# Substitutions in a nanobody against a Pseudomonadota metal-binding protein

The target is a metal-binding protein from Pseudomonadota: MSDSIHGHQVMELMLAHGQSLTKEALKSLMHKEFGEQARFHTCSAKEMDADELIAFLEKKGKFIHSEDGIETAADRICSH

The starting nanobody, numbered sequentially rather than by an antibody scheme, is: QVQLVESGGGLVQAGGSLRLSCAASGFTISTYVARWYRQAPGKEREWVAAISSDGSLIYYADSVKGRFTISRDNAKNTVYLQMNSLKPEDTAVYYCNVLEVDDDLSVDGYWGQGTQVTVSA

Backbone model:
């Protein structure tokens, strides 16, 4: 059991949700699924809250913008 | 060789059930998010259901919630979609999709070729 949630689990949440999300909606889902007090990490960053992880993913280029919000770039790479 | 193959489609009367399978070969599906999509003629492809790699996150489109169940059996390298209470509106080609997120947060995956589901009135 881990006290910290890896960023790949947040990516899986976005992929499993299947629709564009606002950042607020993504934050709400992260709190619902992982808890409001959850901490997040990646290989290069530790002890982030939900807002910090969302910002980290955006800085790493993991989001693409659409009319209704954000989506992971993977949805676009594999959609044909 | 890497393959992702759907099966279990067919013709069924309204109110009936079908179970779709999505079998992976040449790779291990246990680290992949699995998703089902469908596309009816003349319509955009629509998301139906998804399940995370460990099965802890499961989501459905509103149009199928309560009627469809996504599941996975990682030992059999297979994902399923149980479709109950089928309606003519469920008629479509159903596609399986799997995506893996690695430690660097890169994503890669595969699509199957689709299986036809036809629900007659």
């Amino acid at each position: 059991m881990s006290d910290s949630i890896h960023g790949h689990q947040v990516m899986e949440l976005m992929l499993a949700h299947g629709q564009s999300l606002t950042k607020e909606a993504l934050k709400s889902l992260m709190h619902k699924e992982f808890g409001e007090q959850a901490r997040f990490h990646t290989c290069s960053a530790k002890e982030m809250d939900a807002d910090e992880l969302i910002a980290f993913l955006e800085k790493k280029g993991k989001f693409i913008h659409s009319e209704d919000g954000i989506e992971t770039a993977a949805d676009r790479i594999c959609s044909h | 060789q890497v393959q992702l193959v759907e099966s279990g489609g067919g013709l069924v009367q309204a109110g009936g059930s079908l179970r779709l399978s999505c079998a992976a070969s040449g790779f291990t599906i246990s680290t992949y998010v699995a998703r089902w999509y469908r596309q009816a003629p003349g319509k955009e492809r629509e998301w139906v259901a998804a399940i995370s790699s460990d099965g802890s996150l499961i989501y459905y489109a509103d149009s199928v919630k309560g009627r469809f169940t996504i599941s996975r059996d990682n030992a059999k390298n297979t994902v399923y979609l149980q479709m109950n209470s089928l309606k003519p509106e469920d008629t479509a080609v159903y596609y399986c999709n799997v995506l893996e997120v690695d430690d660097d947060l890169s994503v890669d995956g595969y699509w199957g070729q689709g299986t036809q589901v036809t629900v007659s009135a």

All structures and binding effects described here are computed, not measured.

## Design 1: tyrosine in place of Leu57

Introduced into the starting binder, tyrosine in place of Leu57 produces a predicted loss in binding. This CDR2 leucine rests against the target's Leu13 and Glu33, and tyrosine keeps both contacts while also reaching Phe34. Elsewhere, however, binder Arg35 loses its hydrogen bond to the backbone of target Leu15, and binder Trp111 loses its packing against target Cys78. Those losses may outweigh the local gain, and leucine stays.

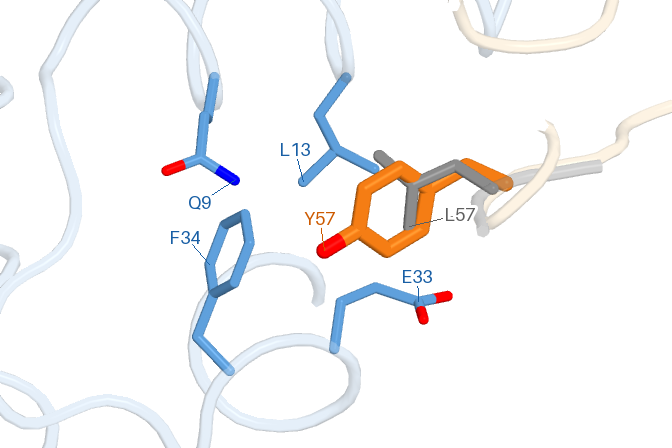
Tyrosine (orange) in place of binder Leu57 (gray), with target Gln9, Leu13, Glu33 and Phe34 in blue. Throughout, dashed lines are the polar contacts of just the one model drawn; the text counts only contacts that most of the models share.

## Design 2: isoleucine in place of Gly109

Swap in isoleucine in place of Gly109 and the nanobody is predicted to end up a much weaker binder. The glycine, in CDR3, only grazes target Cys78. With isoleucine, the binder cannot be placed reliably on the target, so there are no new contacts to interpret. A branched side chain may simply not fit here.

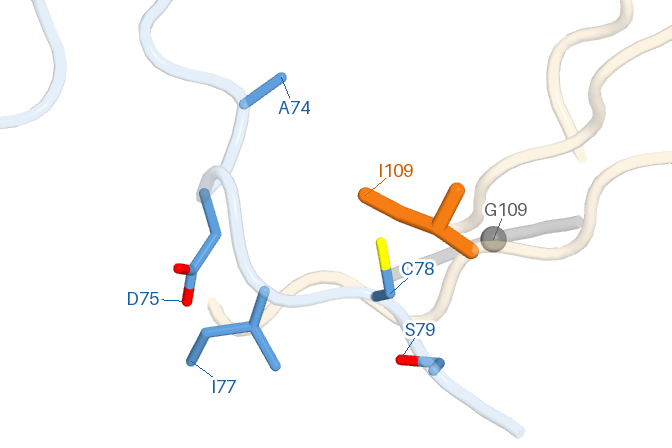
Isoleucine in place of binder Gly109, with target Ala74, Asp75, Ile77, Cys78 and Ser79.

## Design 3: isoleucine in place of Leu99

This design carries isoleucine in place of Leu99 and roughly matches the starting binder in predicted binding. Either CDR3 side chain meets target Leu15, but isoleucine trades target Cys78 for Ala74. Binder Arg35 gains packing against Leu15, while binder Trp111 loses its own against Cys78. The two equally sized hydrophobic residues seem to offer an even exchange, and leucine is retained.

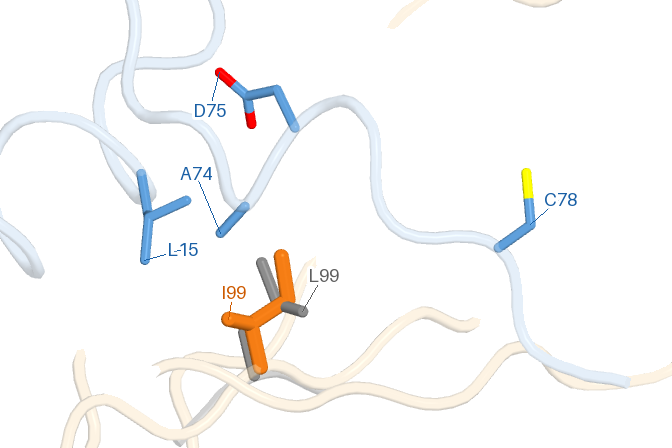
Isoleucine in place of binder Leu99, with target Leu15, Ala74, Asp75 and Cys78.

## Design 4: tyrosine in place of Asp108

Introduced into the starting binder, tyrosine in place of Asp108 produces a predicted gain in binding. The CDR3 aspartate has no consistent partner, whereas tyrosine lies against target Arg76. Aromatic rings make good neighbours for arginine's flat, charged end.

Binder Val107 also gains a backbone hydrogen bond with target Asp75, and binder Val2 engages target His80, although some contacts with target Leu15 and Cys78 disappear. The ring may help seat CDR3 along the target's C-terminal stretch. This becomes the best design so far.

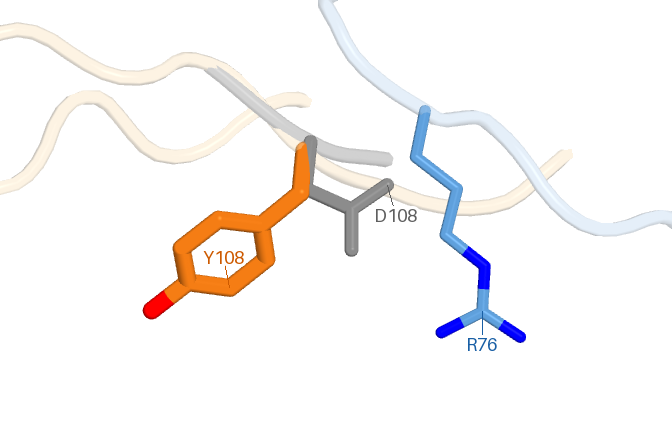
Tyrosine in place of binder Asp108, with target Arg76.

## Design 5: tyrosine in place of Leu57, alongside Tyr108

Put tyrosine in place of Leu57, now with Tyr108 present, and predicted binding ends up weaker than in the best design so far. The ring again adds target Phe34 to the contacts with Leu13 and Glu33, and binder Val33 regains target Leu15. Nothing is lost this time, so the contacts do not explain the decline, and the losses in design 1 may not be the whole story either.

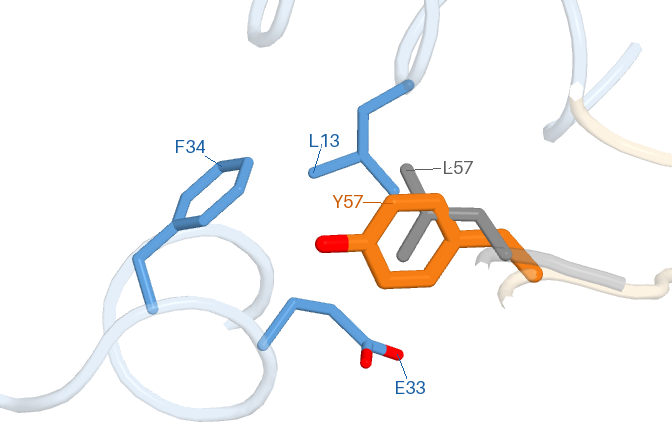
Tyrosine in place of binder Leu57, with target Leu13, Glu33 and Phe34.

## Design 6: glutamate in place of Ser53

Here the binder carries glutamate in place of Ser53 and underperforms the best design so far in predicted binding. The CDR2 serine hydrogen-bonds to target Glu12 through both its side chain and its backbone. Glutamate gives up those bonds and brings two negative charges together, while binder Leu57 and Tyr59 both lose hold of target Leu13. Any of these changes could contribute, and the substitution is set aside.

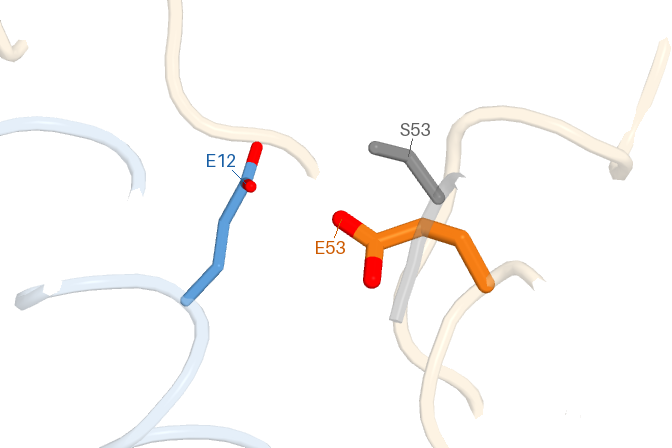
Glutamate in place of binder Ser53, with target Glu12.

## Design 7: tyrosine in place of Leu57 and serine in place of Tyr59

Introduced together into the best design so far, tyrosine in place of Leu57 and serine in place of Tyr59 produce a predicted gain in binding. Previously, binder Tyr59 covers target Leu13, Ala16 and His17 and hydrogen-bonds to Glu33. Now Tyr57 spreads across all of these residues plus Leu29, and hydrogen-bonds to His17. The small Ser59 bonds to the target backbone at Ala16 and His17.

Since Tyr57 alone is unfavorable, shrinking residue 59 plausibly makes room for the new ring against the target's helices. Ser59 is not tested alone, so its own share is unknown. Both substitutions are carried forward.

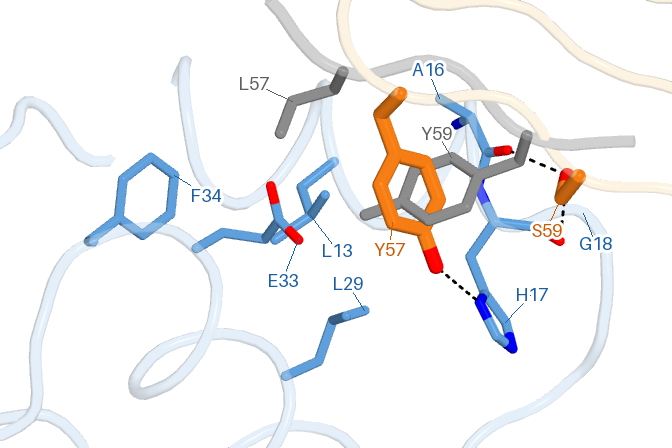
Tyrosine in place of binder Leu57 and serine in place of Tyr59, with target residues including Leu13, Ala16, His17, Leu29 and Glu33.

## Design 8: phenylalanine in place of Val107

Swap in phenylalanine in place of Val107 and the modelled binder ends up far weaker than the best design so far. This CDR3 valine touches target Ala74 while its backbone pairs with Asp75 and Arg76. Phenylalanine reaches further, to target Met11, Leu15, Thr72 and Ala73, but the pairing disappears. So do the hydrogen bonds from binder Gly109 to target Arg76 and from binder Ser53 to target Glu12. Accommodating the ring probably pulls the loop out of alignment.

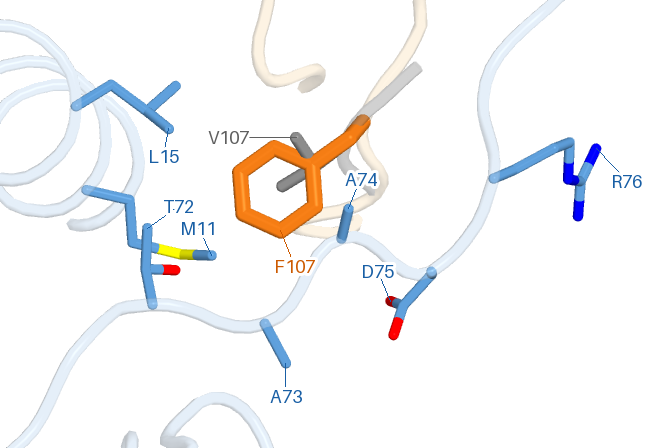
Phenylalanine in place of binder Val107, with target Met11, Leu15 and Thr72 through Arg76.

## Design 9: serine in place of Arg35 and aspartate in place of Gly109

This design carries serine in place of Arg35 and aspartate in place of Gly109, and it falls far short of the best design so far in predicted binding. In CDR1, Arg35 only brushes target Leu15 by this stage, and serine finds no lasting partner. Gly109 forms backbone hydrogen bonds with target Arg76 and Cys78, which aspartate exchanges for a contact with Ala74.

Binder Val107 and Tyr108 also let go of target Arg76, and binder Leu99 of target Ile77. Together with design 2, this suggests that position 109 has little room for a side chain, though a cost from Ser35 cannot be excluded.

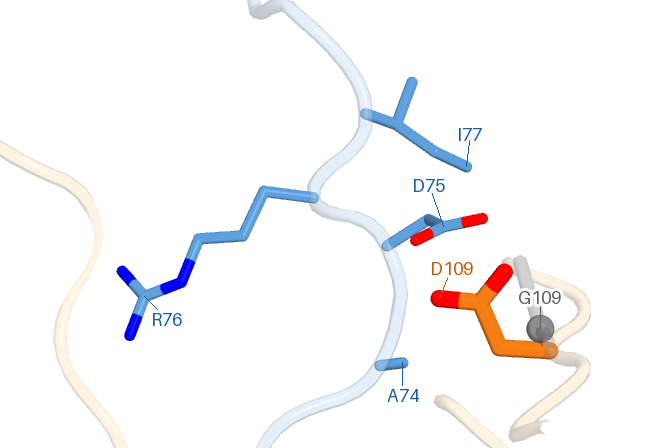
Aspartate in place of binder Gly109, with target Ala74, Asp75, Arg76 and Ile77.

## Design 10: glutamate in place of Ser53, alongside Tyr57 and Ser59

Introduced into the best design so far, glutamate in place of Ser53 now produces a predicted gain in binding. It still forfeits serine's hydrogen bonds and sits near the like charge of target Glu12. This time, though, it also lies against that residue, and the binder keeps its hold on target Leu13. Binder Val101 picks up Glu12, as it does in design 6.

The remodelled CDR2 may accommodate glutamate better, but the contacts do not fully explain the gain. Glu53 is carried forward with Tyr57, Ser59 and Tyr108.

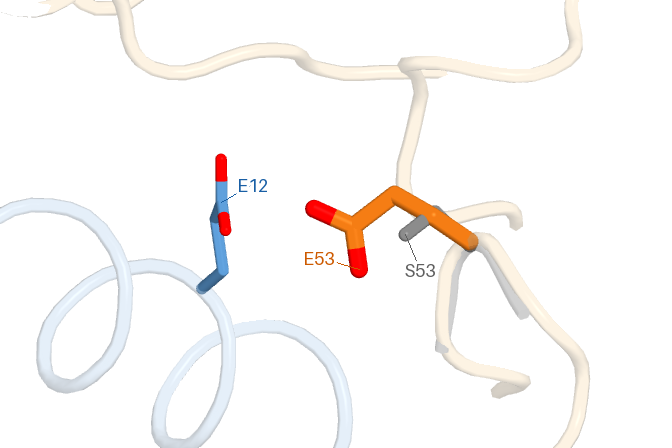
Glutamate in place of binder Ser53, with target Glu12.

## Design 11: phenylalanine in place of Ser59

Put phenylalanine in place of Ser59 and the nanobody is expected to bind much more weakly than the best design so far. The ring touches target Leu13, Ala16 and His17 but has no hydroxyl to replace serine's bonds to the backbone. Binder Tyr57 loses target Ala16, and binder Val2 and Arg35 also lose contacts. As in designs 1 and 5, rings at both 57 and 59 may compete for one patch.

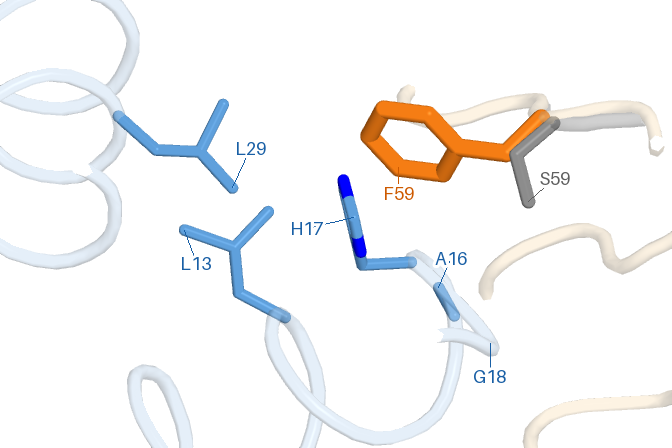
Phenylalanine in place of binder Ser59, with target Leu13, Ala16, His17, Gly18 and Leu29.

## Design 12: arginine in place of Ser59 and phenylalanine in place of Leu105

Here the binder carries arginine in place of Ser59 and phenylalanine in place of Leu105, and it greatly underperforms the best design so far in predicted binding. Arginine hydrogen-bonds to target His17 and Gln19 but drops the bond to Ala16. In CDR3, phenylalanine keeps leucine's contacts with target His8, Met11 and Lys62 and adds others, including Thr42 and Phe56.

Meanwhile, binder Arg35, Trp47 and Tyr108 lose target Leu15, His17 and Asp75, respectively. The added bulk may unsettle the wider interface, but neither substitution can be singled out.

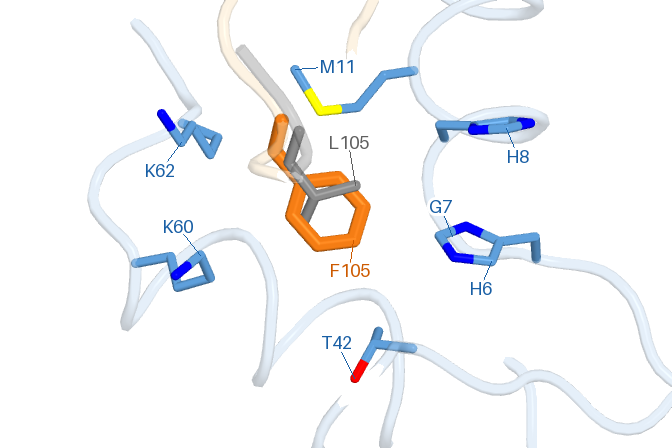
Phenylalanine in place of binder Leu105, with target residues including His8, Met11, Thr42 and Lys62.

## Design 13: glycine in place of Tyr57

Introduced into the best design so far, glycine in place of Tyr57 produces a predicted loss in binding. Tyrosine's broad coverage of the target's helices and its hydrogen bond to target His17 vanish, leaving only a faint contact with Ala16. This supports the idea that the ring is useful once residue 59 is small.

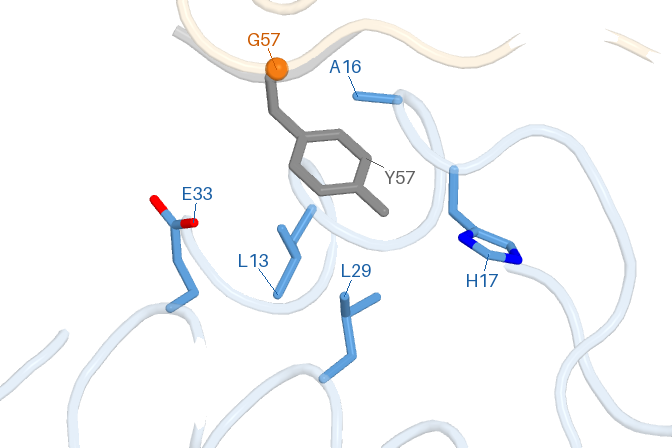
Glycine in place of binder Tyr57, with target Leu13, Ala16, His17, Leu29 and Glu33.

## Design 14: isoleucine in place of Tyr57

Swap in isoleucine in place of Tyr57 and predicted binding again ends up weaker than in the best design so far. Isoleucine retains target Ala16 and Glu33 but misses Leu13, His17 and Leu29. Hydrophobic character alone appears not to replace tyrosine's reach and hydrogen bonding, so Tyr57 stays.

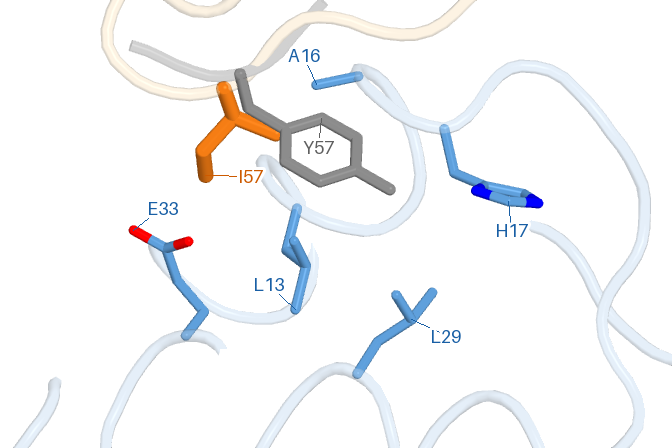
Isoleucine in place of binder Tyr57, with target Leu13, Ala16, His17, Leu29 and Glu33.

## Design 15: phenylalanine in place of Asn97

This design carries phenylalanine in place of Asn97 and trails the best design so far by a wide margin in predicted binding. At the base of CDR3, asparagine only skims target Ile77. Phenylalanine makes fuller contact, but binder Leu99 loses that same partner. Binder Trp47 and Tyr108 lose contacts too, although Arg35 regains its bond to the backbone of target Leu15. The ring may displace packing that already works.

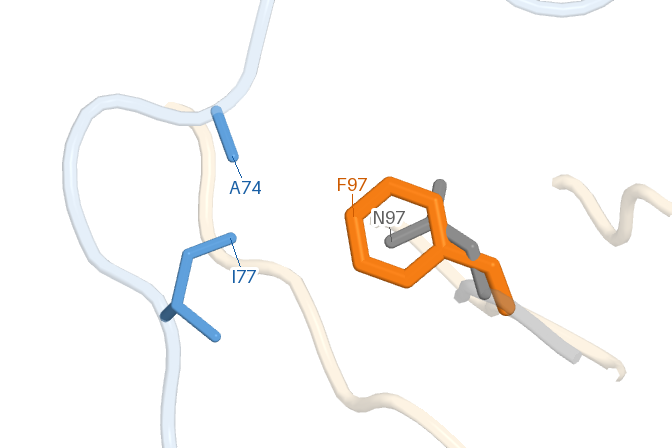
Phenylalanine in place of binder Asn97, with target Ala74 and Ile77.

## Design 16: tryptophan in place of Ile51

Introduced into the best design so far, tryptophan in place of Ile51 produces a large predicted loss in binding. Either CDR2 residue makes only marginal contact with target Ala16. Binder Val101 gains a hydrogen bond to target Glu12 and binder Tyr108 loses target Asp75, which hardly explains so large an effect. This position usually faces a nanobody's core, where tryptophan could distort the support for CDR2.

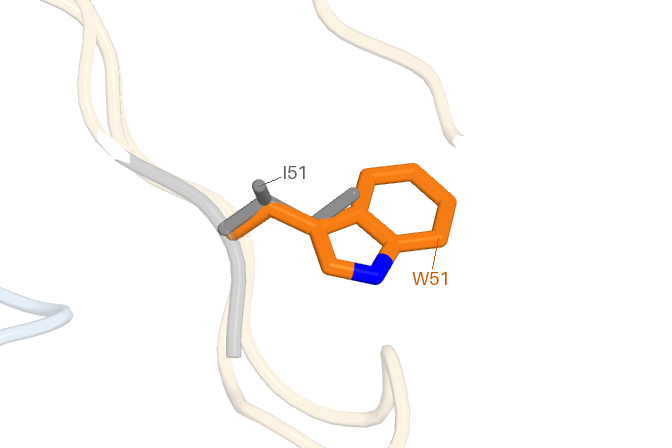
Tryptophan in place of binder Ile51, with no target residue near enough to be drawn.

## Design 17: phenylalanine in place of Ser106

Put phenylalanine in place of Ser106 and the nanobody is predicted to bind much like the best design so far. The CDR3 serine sits at the fringe of target Lys62 and Asp75. Phenylalanine settles against Asp75, but binder Tyr108 gives up its contact with that residue. One contact seems to replace the other, and serine is retained.

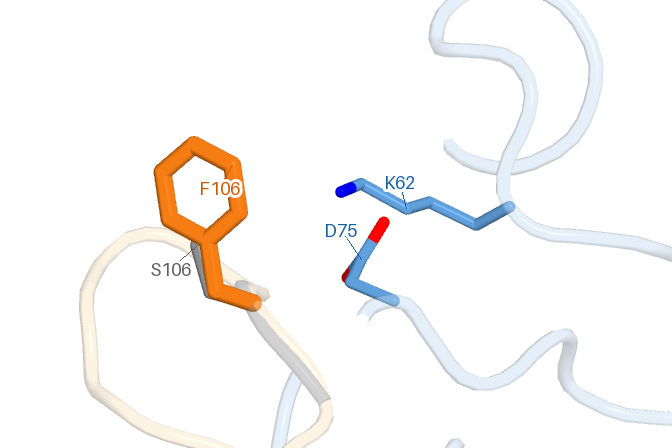
Phenylalanine in place of binder Ser106, with target Lys62 and Asp75.

## The final design and what this target wants

The best design overall is design 10, which is predicted to bind far better than the starting nanobody. It has glutamate in place of Ser53, tyrosine in place of Leu57, serine in place of Tyr59 and tyrosine in place of Asp108.

Its sequence is: QVQLVESGGGLVQAGGSLRLSCAASGFTISTYVARWYRQAPGKEREWVAAISEDGSYISYADSVKGRFTISRDNAKNTVYLQMNSLKPEDTAVYYCNVLEVDDDLSVYGYWGQGTQVTVSA

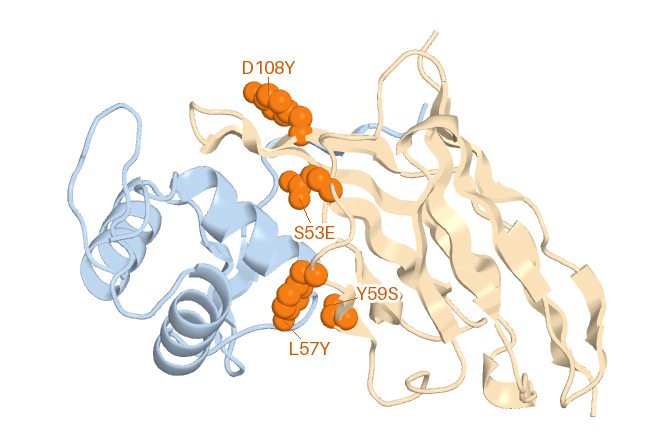
The whole final complex, with the target in pale blue, the binder in pale orange and the side chains that differ from the start as orange spheres.

The predictions favor a CDR3 that pairs its backbone with the target's Asp75 to Cys78 stretch, through binder residues 107, 109 and 111. That arrangement is best served by a compact valine at 107, glycine at 109 and a tyrosine at 108 to lie against target Arg76. Aliphatic residues at binder positions 99, 101 and 105 cover target His8, Met11 and Leu15, with either leucine or isoleucine acceptable at 99.

In CDR2, the predictions favor tyrosine at 57 spanning the target's helices, paired with serine at 59 bonding to the target backbone at Ala16 and His17. Glutamate at binder position 53 is favored only with that pair present, so a substitution that fails once can merit another look after its neighbours change.

The predictions argue against rings at both 57 and 59, a side chain at 109, and bulky aromatics at 51, 97 or 107, although one is tolerated at the peripheral position 106. On this target, extra side-chain contact does not appear to make up for lost backbone pairing.